# Minibinder design against a histidine phosphatase family protein

The target is a histidine phosphatase family protein from the Bacteroidota/Chlorobiota group.

Target sequence: MIFNKKETKTLIIMRHAKSSWGDSSVSDHERGLLDKGIKRTGKIAGFIQDNGINPDLIISSTAKRALTTAKIIAKSISYEESKIKQSKNLYLSYVDDVYDELFQLDNSIDSVMIFGHNPCFTDLVNVFANKPIDNLPTSGLAVIEFKTSNWENIPVSKSKLKHLVFPSNLD

Starting binder sequence: VSEETLERVKKLFEEKDYEELMAVIFRALRQASKEQPGSDSPAARAFRAVKESIPIVKKNPELAEEESRESIALVEELLQ

Co-folded model of the target and the binder:
């Protein structure tokens, strides 16, 4: 039996929402979201719904701010919260660590959404963008489509930046 | 990096499958870089060179053969 594989892979990149710095008793890993960050994430969630962006898998940095952002998005698209994968490879990481996550994926997974941090996520967008961006803002979203059926080929595959959405652009 | 990887890459070169060739080399050099200590090891330098080659080929497909040949040479050098 031949399984039909989609000819594309989709990487959905979202930087965590704006978080607090005001409590020195809380470690960086455990910093929580500000109300402004939650509100702006709601605007991005609306964009995700309106454009039918439905990942097969959500992977989040273990940091509270990233995981909380992921839970907000998951709720908005009826993605079961318990199915969110947590990965230390996405916490204060480099592009190469993202490749570690992606190369392990079963190729039956066609779309993955990742939640994490700068500067890694800005760098990751710029690997594939024709025109580089200075900064992926908090709650910023990028959707990249790759012409491959194999996650291991992402670095070299032809790609298209389908969406690049900043919360400020959704007023 | 292994002799089997080099043999596969050379076959892909003969087939003019430069995209798959670069993918194989990228993954092999990435793994080699992780296995050699130091940020400026021979494997780390080879991996950086291949990472720089990829956008060149994406923007200039006519350079794929030349960049592939240079990438093969990096793999050969690491096998010495």
């Amino acid at each position: 039996m031949i399984f039909n594989k989609k000819e594309t892979k989709t990487l959905i990149i979202m930087r965590h929402a704006k978080s607090s710095w005001g409590d020195s008793s809380v470690s960086d890993h455990e910093r929580g979201l500000l109300d402004k960050g939650i509100k702006r994430t709601g605007k991005i969630a609306g964009f995700i719904q309106d454009n039918g962006i439905n990942p097969d898998l959500i992977i989040s940095s273990t940091a509270k701010r990233a995981l909380t952002t992921a839970k907000i998005i998951a709720k908005s698209i009826s993605y079961e919260e318990s199915k969110i994968k947590q990965s230390k490879n996405l916490y204060l990481s480099y592009v190469d660590d993202v490749y570690d996550e992606l190369f392990q994926l079963d190729n039956s997974i066609d779309s993955v959404m990742i939640f994490g941090h700068n500067p890694c996520f800005t760098d990751l967008v710029n690997v594939f963008a024709n025109k580089p961006i200075d900064n992926l803002p908090t709650s910023g979203l990028a959707v990249i489509e790759f012409k491959t059926s194999n996650w291991e080929n992402i670095p070299v595959s032809k790609s298209k930046l389908k969406h690049l959405v900043f919360p400020s652009n959704l007023d | 990096v292994s002799e089997e990887t080099l043999e596969r890459v050379k076959k892909l070169f003969e087939e003019k499958d430069y995209e798959e060739l670069m993918a194989v080399i990228f993954r092999a050099l990435r793994q080699a870089s992780k296995e050699q200590p130091g940020s400026d090891s021979p494997a780390a330098r080879a991996f950086r060179a291949v990472k720089e080659s990829i956008p060149i080929v994406k923007k200039n497909p006519e350079l794929a053969e030349e960049e592939s040949r240079e990438s093969i040479a990096l793999v050969e050098e690491l096998l010495q």

All structures and outcomes here are computed predictions, not measurements.

## 1. Glu20Lys

With the starting design as the baseline, Glu20Lys greatly raises predicted affinity. Glu20, on binder helix 2, hydrogen-bonds to target Asn153, whereas lysine has no steady partner. Binder Arg27 shifts from target Glu152 toward the Phe103 backbone, and binder Arg30 gains a salt bridge to target Asp97. Reversing the charge probably suits this acidic surface. The mutant becomes the current lead.

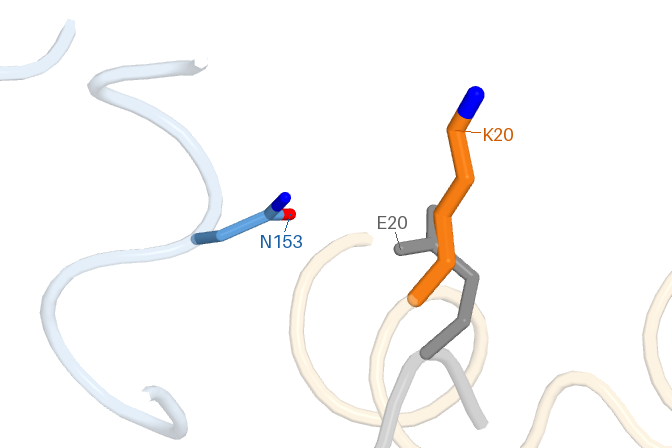
Glu20Lys near target Asn153, with the old side chain gray, the new one orange and target residues blue. Throughout, dashed lines are the polar contacts of just the one model drawn; the text goes by what most predictions agree on, which may be fewer bonds.

## 2. Glu19Leu and Lys58Asn

Relative to the current lead, Glu19Leu with Lys58Asn makes a far poorer predicted binder. In the lead, Glu19 (helix 2) and Lys58 (helix 3) both rest against target Val156, and Lys58 hydrogen-bonds to the target Pro155 backbone. Asparagine may be too short to reach that loop, but the mutant cannot be placed reliably. Neither edit is kept.

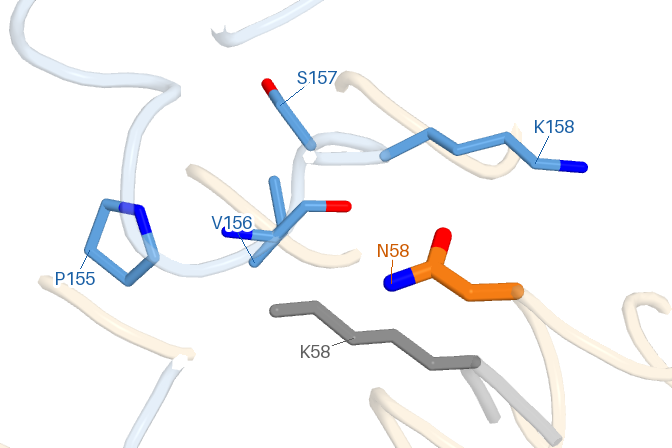
Lys58Asn beside target Pro155, Val156, Ser157 and Lys158.

## 3. Phe26Tyr and Lys34Tyr

The binder carrying Phe26Tyr and Lys34Tyr shows a large loss of predicted affinity against the current lead. On the lead's helix 2, Phe26 nestles against target Tyr99, Phe103 and Pro155, while Lys34 pairs with target Asp100. The edits add a hydroxyl at a hydrophobic patch and remove a complementary charge. Either could hurt, and the mutant's position is uncertain. Both are dropped.

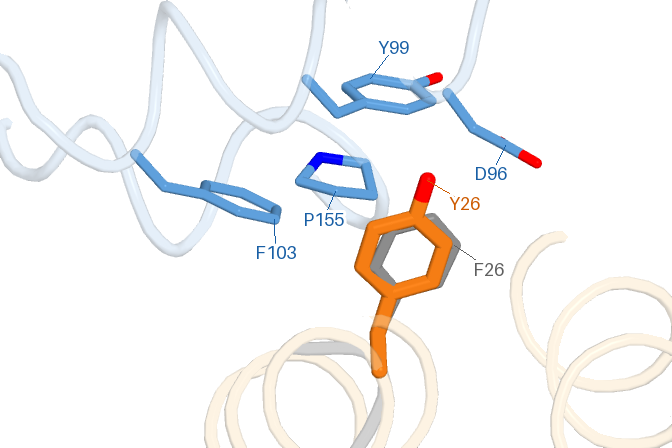
Phe26Tyr, laid onto the lead's pose, with target Asp96, Tyr99, Phe103 and Pro155.

## 4. Lys20Arg, Val24Pro and Lys34Leu

Together, Lys20Arg, Val24Pro and Lys34Leu are predicted to weaken binding sharply. No dependable model of the complex emerges. Arginine preserves the charge at position 20, but leucine cannot form Lys34's salt bridge to target Asp100. Val24 only grazes target Glu152, yet proline there may distort binder helix 2. The lead stands.

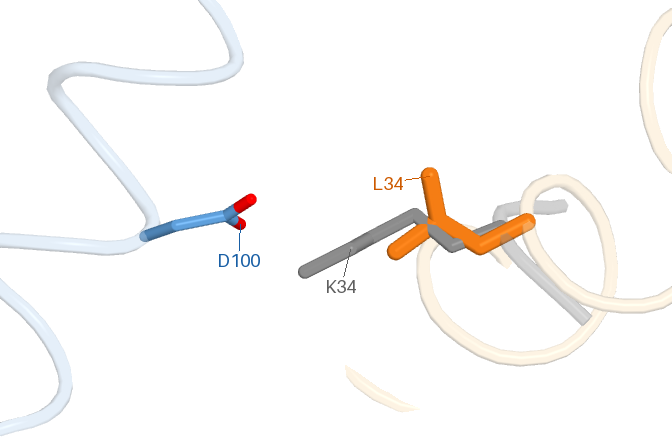
Lys34Leu, laid onto the lead's pose, near target Asp100.

## 5. Arg8Asp

With the current lead as the baseline, Arg8Asp greatly lowers predicted affinity. Arg8, on binder helix 1, merely brushes target Glu152, and aspartate makes no lasting contact. Elsewhere, binder Glu19 and Ala23 leave target Val156, and binder Phe26 leaves target Phe103. So large an effect from a peripheral residue suggests that added negative charge is unwelcome near the acidic target. Arg8 stays.

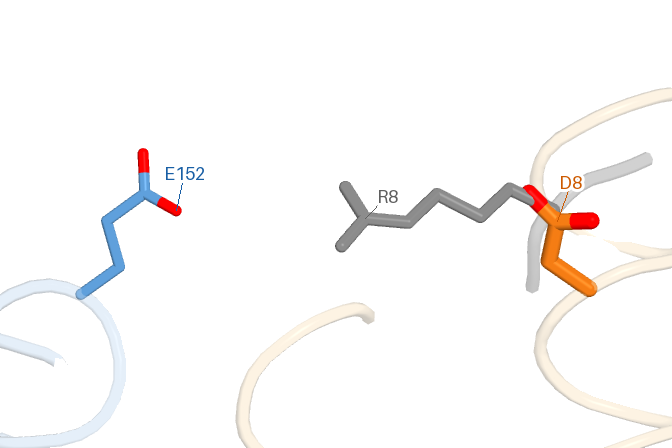
Arg8Asp near target Glu152.

## 6. Leu63Lys

Relative to the current lead, Leu63Lys makes a roughly equivalent predicted binder. Neither side chain at this helix 4 position engages the target, so the added positive charge is probably too remote to matter. The edit is not adopted here.

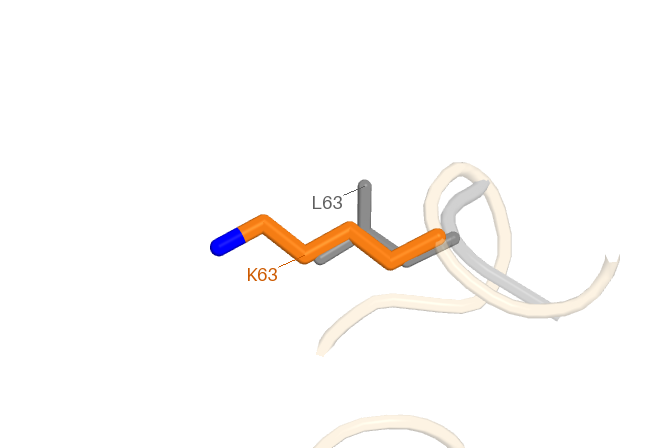
Leu63Lys, with no target residue close enough to draw.

## 7. Arg30Met, Phe47Tyr and Val50Leu

The binder carrying Arg30Met, Phe47Tyr and Val50Leu shows a gain in predicted affinity over the current lead. On helix 2, Arg30's salt bridges to target Asp97 and Asp100 give way to methionine packing against target Asp96, Tyr99 and Phe103. On helix 3, Tyr47 keeps phenylalanine's contact with target Asp96 and adds a hydrogen bond to it, while position 50 stays out of contact.

Binder Glu19 also gains a hydrogen bond to target Ser157, and binder Met22 settles against target Val156. Better aromatic coverage and the new hydrogen bonds may all contribute, but no edit is isolated. All three enter the lead.

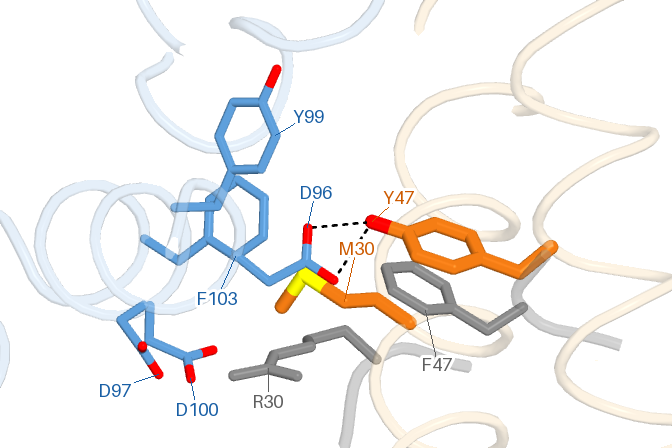
Arg30Met and Phe47Tyr with target Asp96, Asp97, Tyr99, Asp100 and Phe103.

## 8. Arg27Lys and Leu63Lys

Arg27Lys with Leu63Lys is predicted to strengthen binding over the current lead. Lys27, on helix 2, retains arginine's packing against target Phe103 and adds a salt bridge to target Glu152. Lys63 remains away from the target and was neutral alone in an earlier lead, so Lys27 is the likelier cause. Both are carried forward.

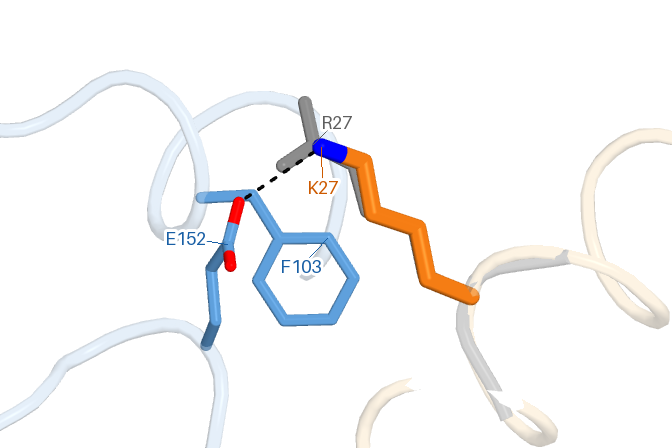
Arg27Lys with target Phe103 and Glu152.

## 9. Glu19Gln, Ala23Leu and Lys27Ala

With the current lead as the baseline, Glu19Gln, Ala23Leu and Lys27Ala greatly lower predicted affinity. The binding mode becomes uncertain, leaving only the old helix 2 contacts as clues. Alanine cannot replace Lys27 at target Phe103 and Glu152, leucine may crowd target Asn153 where Ala23 fits, and glutamine may alter Glu19's hydrogen bond to target Ser157. None is kept.

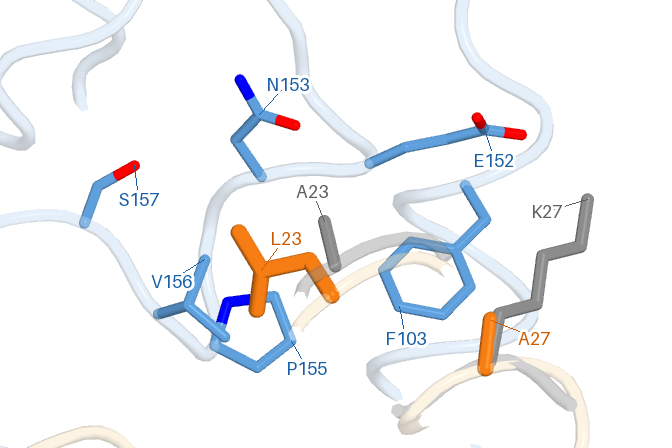
Ala23Leu and Lys27Ala, laid onto the lead's pose, with target Phe103, Glu152, Asn153 and Pro155 to Ser157.

## 10. Glu19Ala, Met30Asn and Lys58Met

Relative to the current lead, Glu19Ala, Met30Asn and Lys58Met make a much poorer predicted binder. The short, polar Asn30 still meets target Asp96 but loses Tyr99 and Phe103. Ala19 and Met58 both give up hydrogen bonds to target Ser157, although Met58 still lies against target Val156. A new salt bridge from binder Lys51 to target Asp96 apparently cannot compensate. The lead is unchanged.

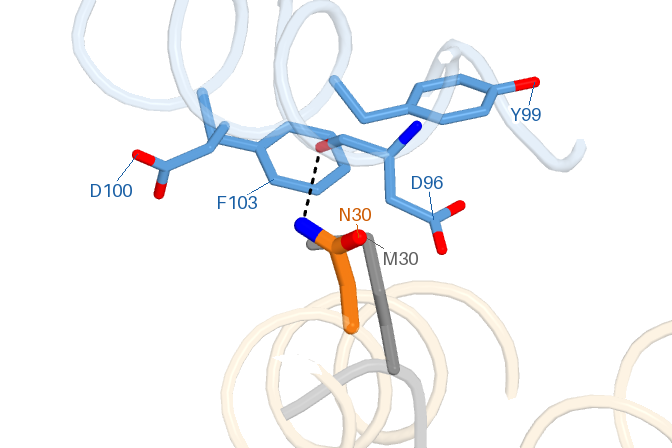
Met30Asn with target Asp96, Tyr99, Asp100 and Phe103.

## 11. Gln31Glu

The binder carrying Gln31Glu shows essentially no change in predicted affinity from the current lead. Gln31, on helix 2, only skims target Asp100, and glutamate has no steady contact. Binder Lys58 loses its packing against target Ser157 at little apparent cost. This marginal position seems to tolerate negative charge, but the edit is not kept.

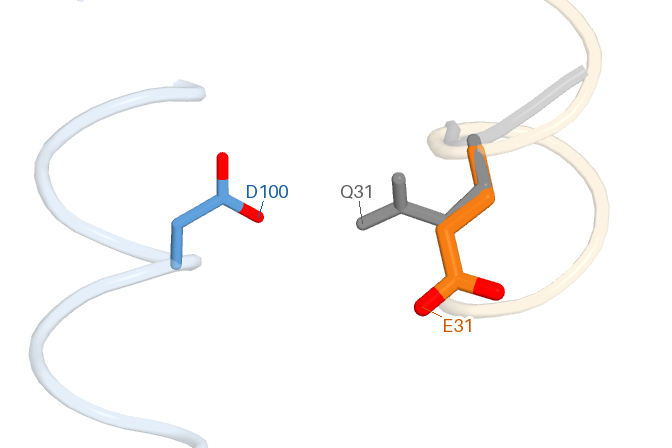
Gln31Glu near target Asp100.

## 12. Met30Arg, Ile54Val and Pro55Ala

Together, Met30Arg, Ile54Val and Pro55Ala are predicted to weaken binding. Arg30 forms salt bridges to target Asp96 and Asp100 and touches Phe103, but loses Tyr99. Binder Phe26 and Lys27 leave target Phe103, and binder Lys20 loses its salt bridge to target Glu152. On helix 3, Val54 still meets target Val156, and position 55 remains out of contact. Reduced aromatic packing may outweigh the new charge pairs, though the helix 3 edits could contribute. The lead stands.

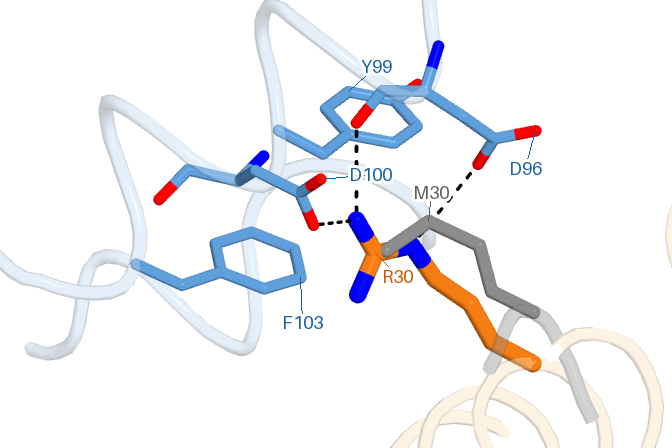
Met30Arg with target Asp96, Tyr99, Asp100 and Phe103.

## 13. Phe26Tyr and Lys51Arg

With the current lead as the baseline, Phe26Tyr with Lys51Arg lowers predicted affinity. Tyr26 keeps target Tyr99 and Pro155 but trades Phe103 for Val156. Neither residue at helix 3 position 51 holds a target contact, so suspicion falls on the hydroxyl, which may displace the ring. Both edits are dropped.

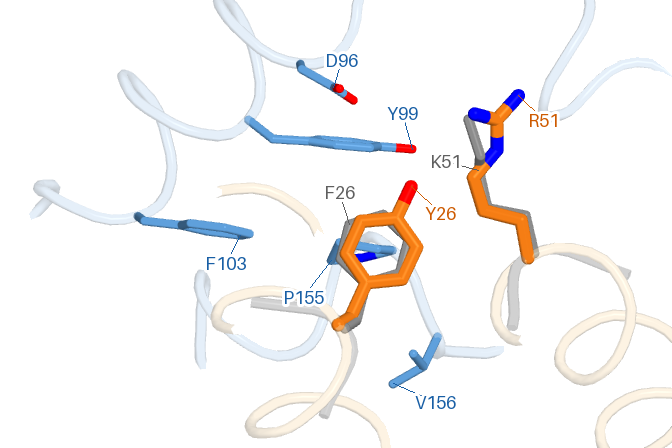
Phe26Tyr and Lys51Arg with target Asp96, Tyr99, Phe103, Pro155 and Val156.

## 14. Lys34His and Tyr47Lys

Relative to the current lead, Lys34His with Tyr47Lys makes a far poorer predicted binder. The mutant has no reliable placement. Histidine is shorter and mostly neutral, so it probably cannot maintain Lys34's salt bridges to target Asp97 and Asp100. Lysine at position 47 complements target Asp96 in charge but lacks the ring that rests on it. Neither is kept.

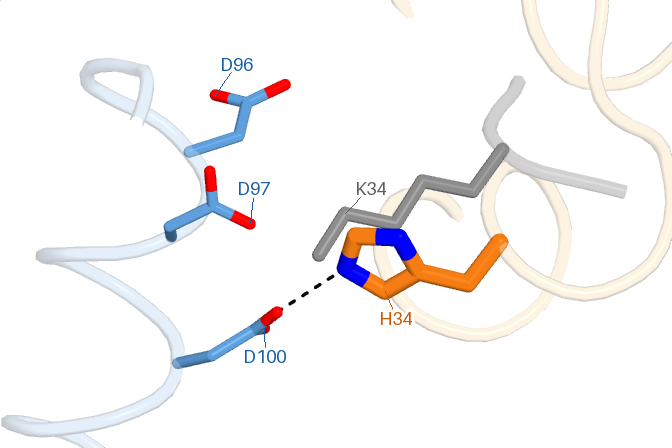
Lys34His with target Asp96, Asp97 and Asp100.

## 15. Phe26Tyr and Tyr47Ile

The binder carrying Phe26Tyr and Tyr47Ile shows a large loss of predicted affinity against the current lead. Ile47 scarcely reaches target Asp96 and cannot hydrogen-bond to it. Tyr26 takes up such a bond but again loses target Phe103. Binder Lys51 gains a salt bridge to target Asp96, while binder Lys20 and Lys34 lose theirs to target Glu152 and Asp97. Engaging that aspartate by other routes seems a poor substitute, and the lead stands.

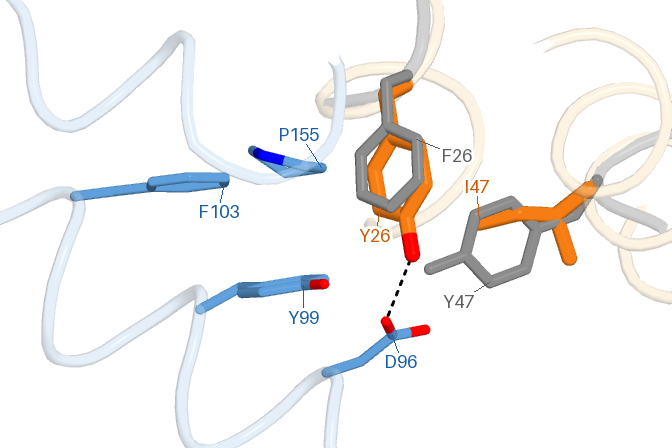
Phe26Tyr and Tyr47Ile with target Asp96, Tyr99, Phe103 and Pro155.

## 16. Glu19Asp, Phe26Leu and Lys58Arg

Together, Glu19Asp, Phe26Leu and Lys58Arg are predicted to weaken binding sharply. Aspartate may fall short of target Ser157, leucine offers less surface to target Tyr99, Phe103 and Pro155, and arginine may fit poorly where Lys58 meets target Val156 and Ser157. Without a trustworthy model, these remain guesses. None is kept.

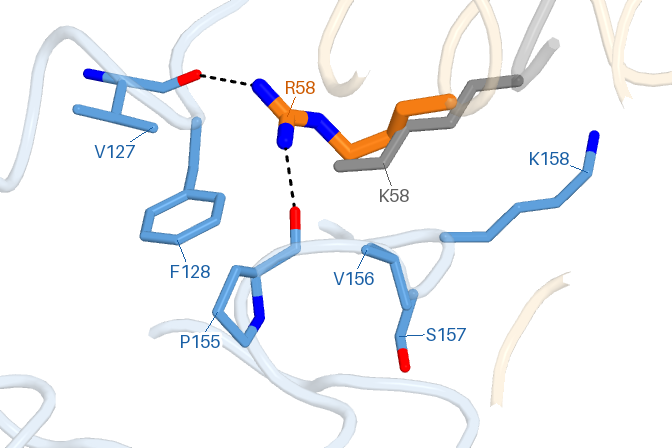
Lys58Arg with target Val127, Phe128 and Pro155 to Lys158.

## The best design

Mutant 8 is the best overall, with a confidently modelled interface and far better predicted binding than the start. It carries Glu20Lys, Arg27Lys, Arg30Met, Phe47Tyr, Val50Leu and Leu63Lys.

Final binder sequence: VSEETLERVKKLFEEKDYEKLMAVIFKALMQASKEQPGSDSPAARAYRALKESIPIVKKNPEKAEEESRESIALVEELLQ

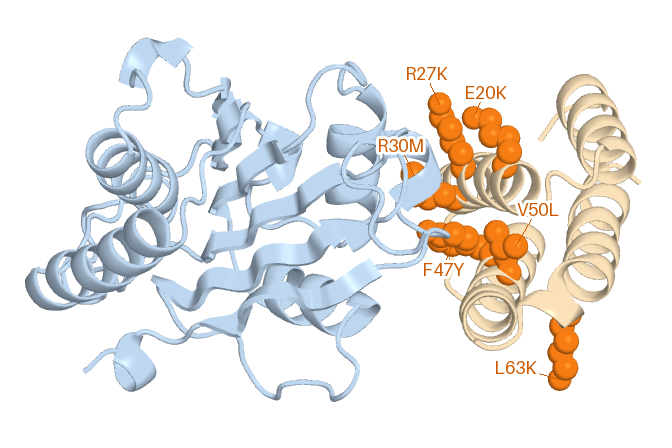
The final complex, with the target pale blue, the binder pale orange and changed side chains as orange spheres.

## What this target wants

The predictions favor a hydrophobic center, with binder Phe26 and Met30 covering target Tyr99, Phe103 and Pro155. Around it, they favor lysines facing acids: binder Lys20 and Lys27 at target Glu152, and binder Lys34 at target Asp97 and Asp100. Binder Tyr47 offers target Asp96 both a ring and a hydroxyl.

Along the target's loop, the favored design has a small Ala23 against target Asn153, nonpolar Met22 and Ile54 against target Val156, and long, polar Glu19 and Lys58 hydrogen-bonding to target Ser157.

The predictions most clearly disfavor acidic residues at binder positions 8 and 20, although one is tolerated at 31. They also argue against replacing Phe26, Lys34 or Tyr47, putting polar residues at 30, or introducing proline into helix 2, but those edits were only tested alongside others.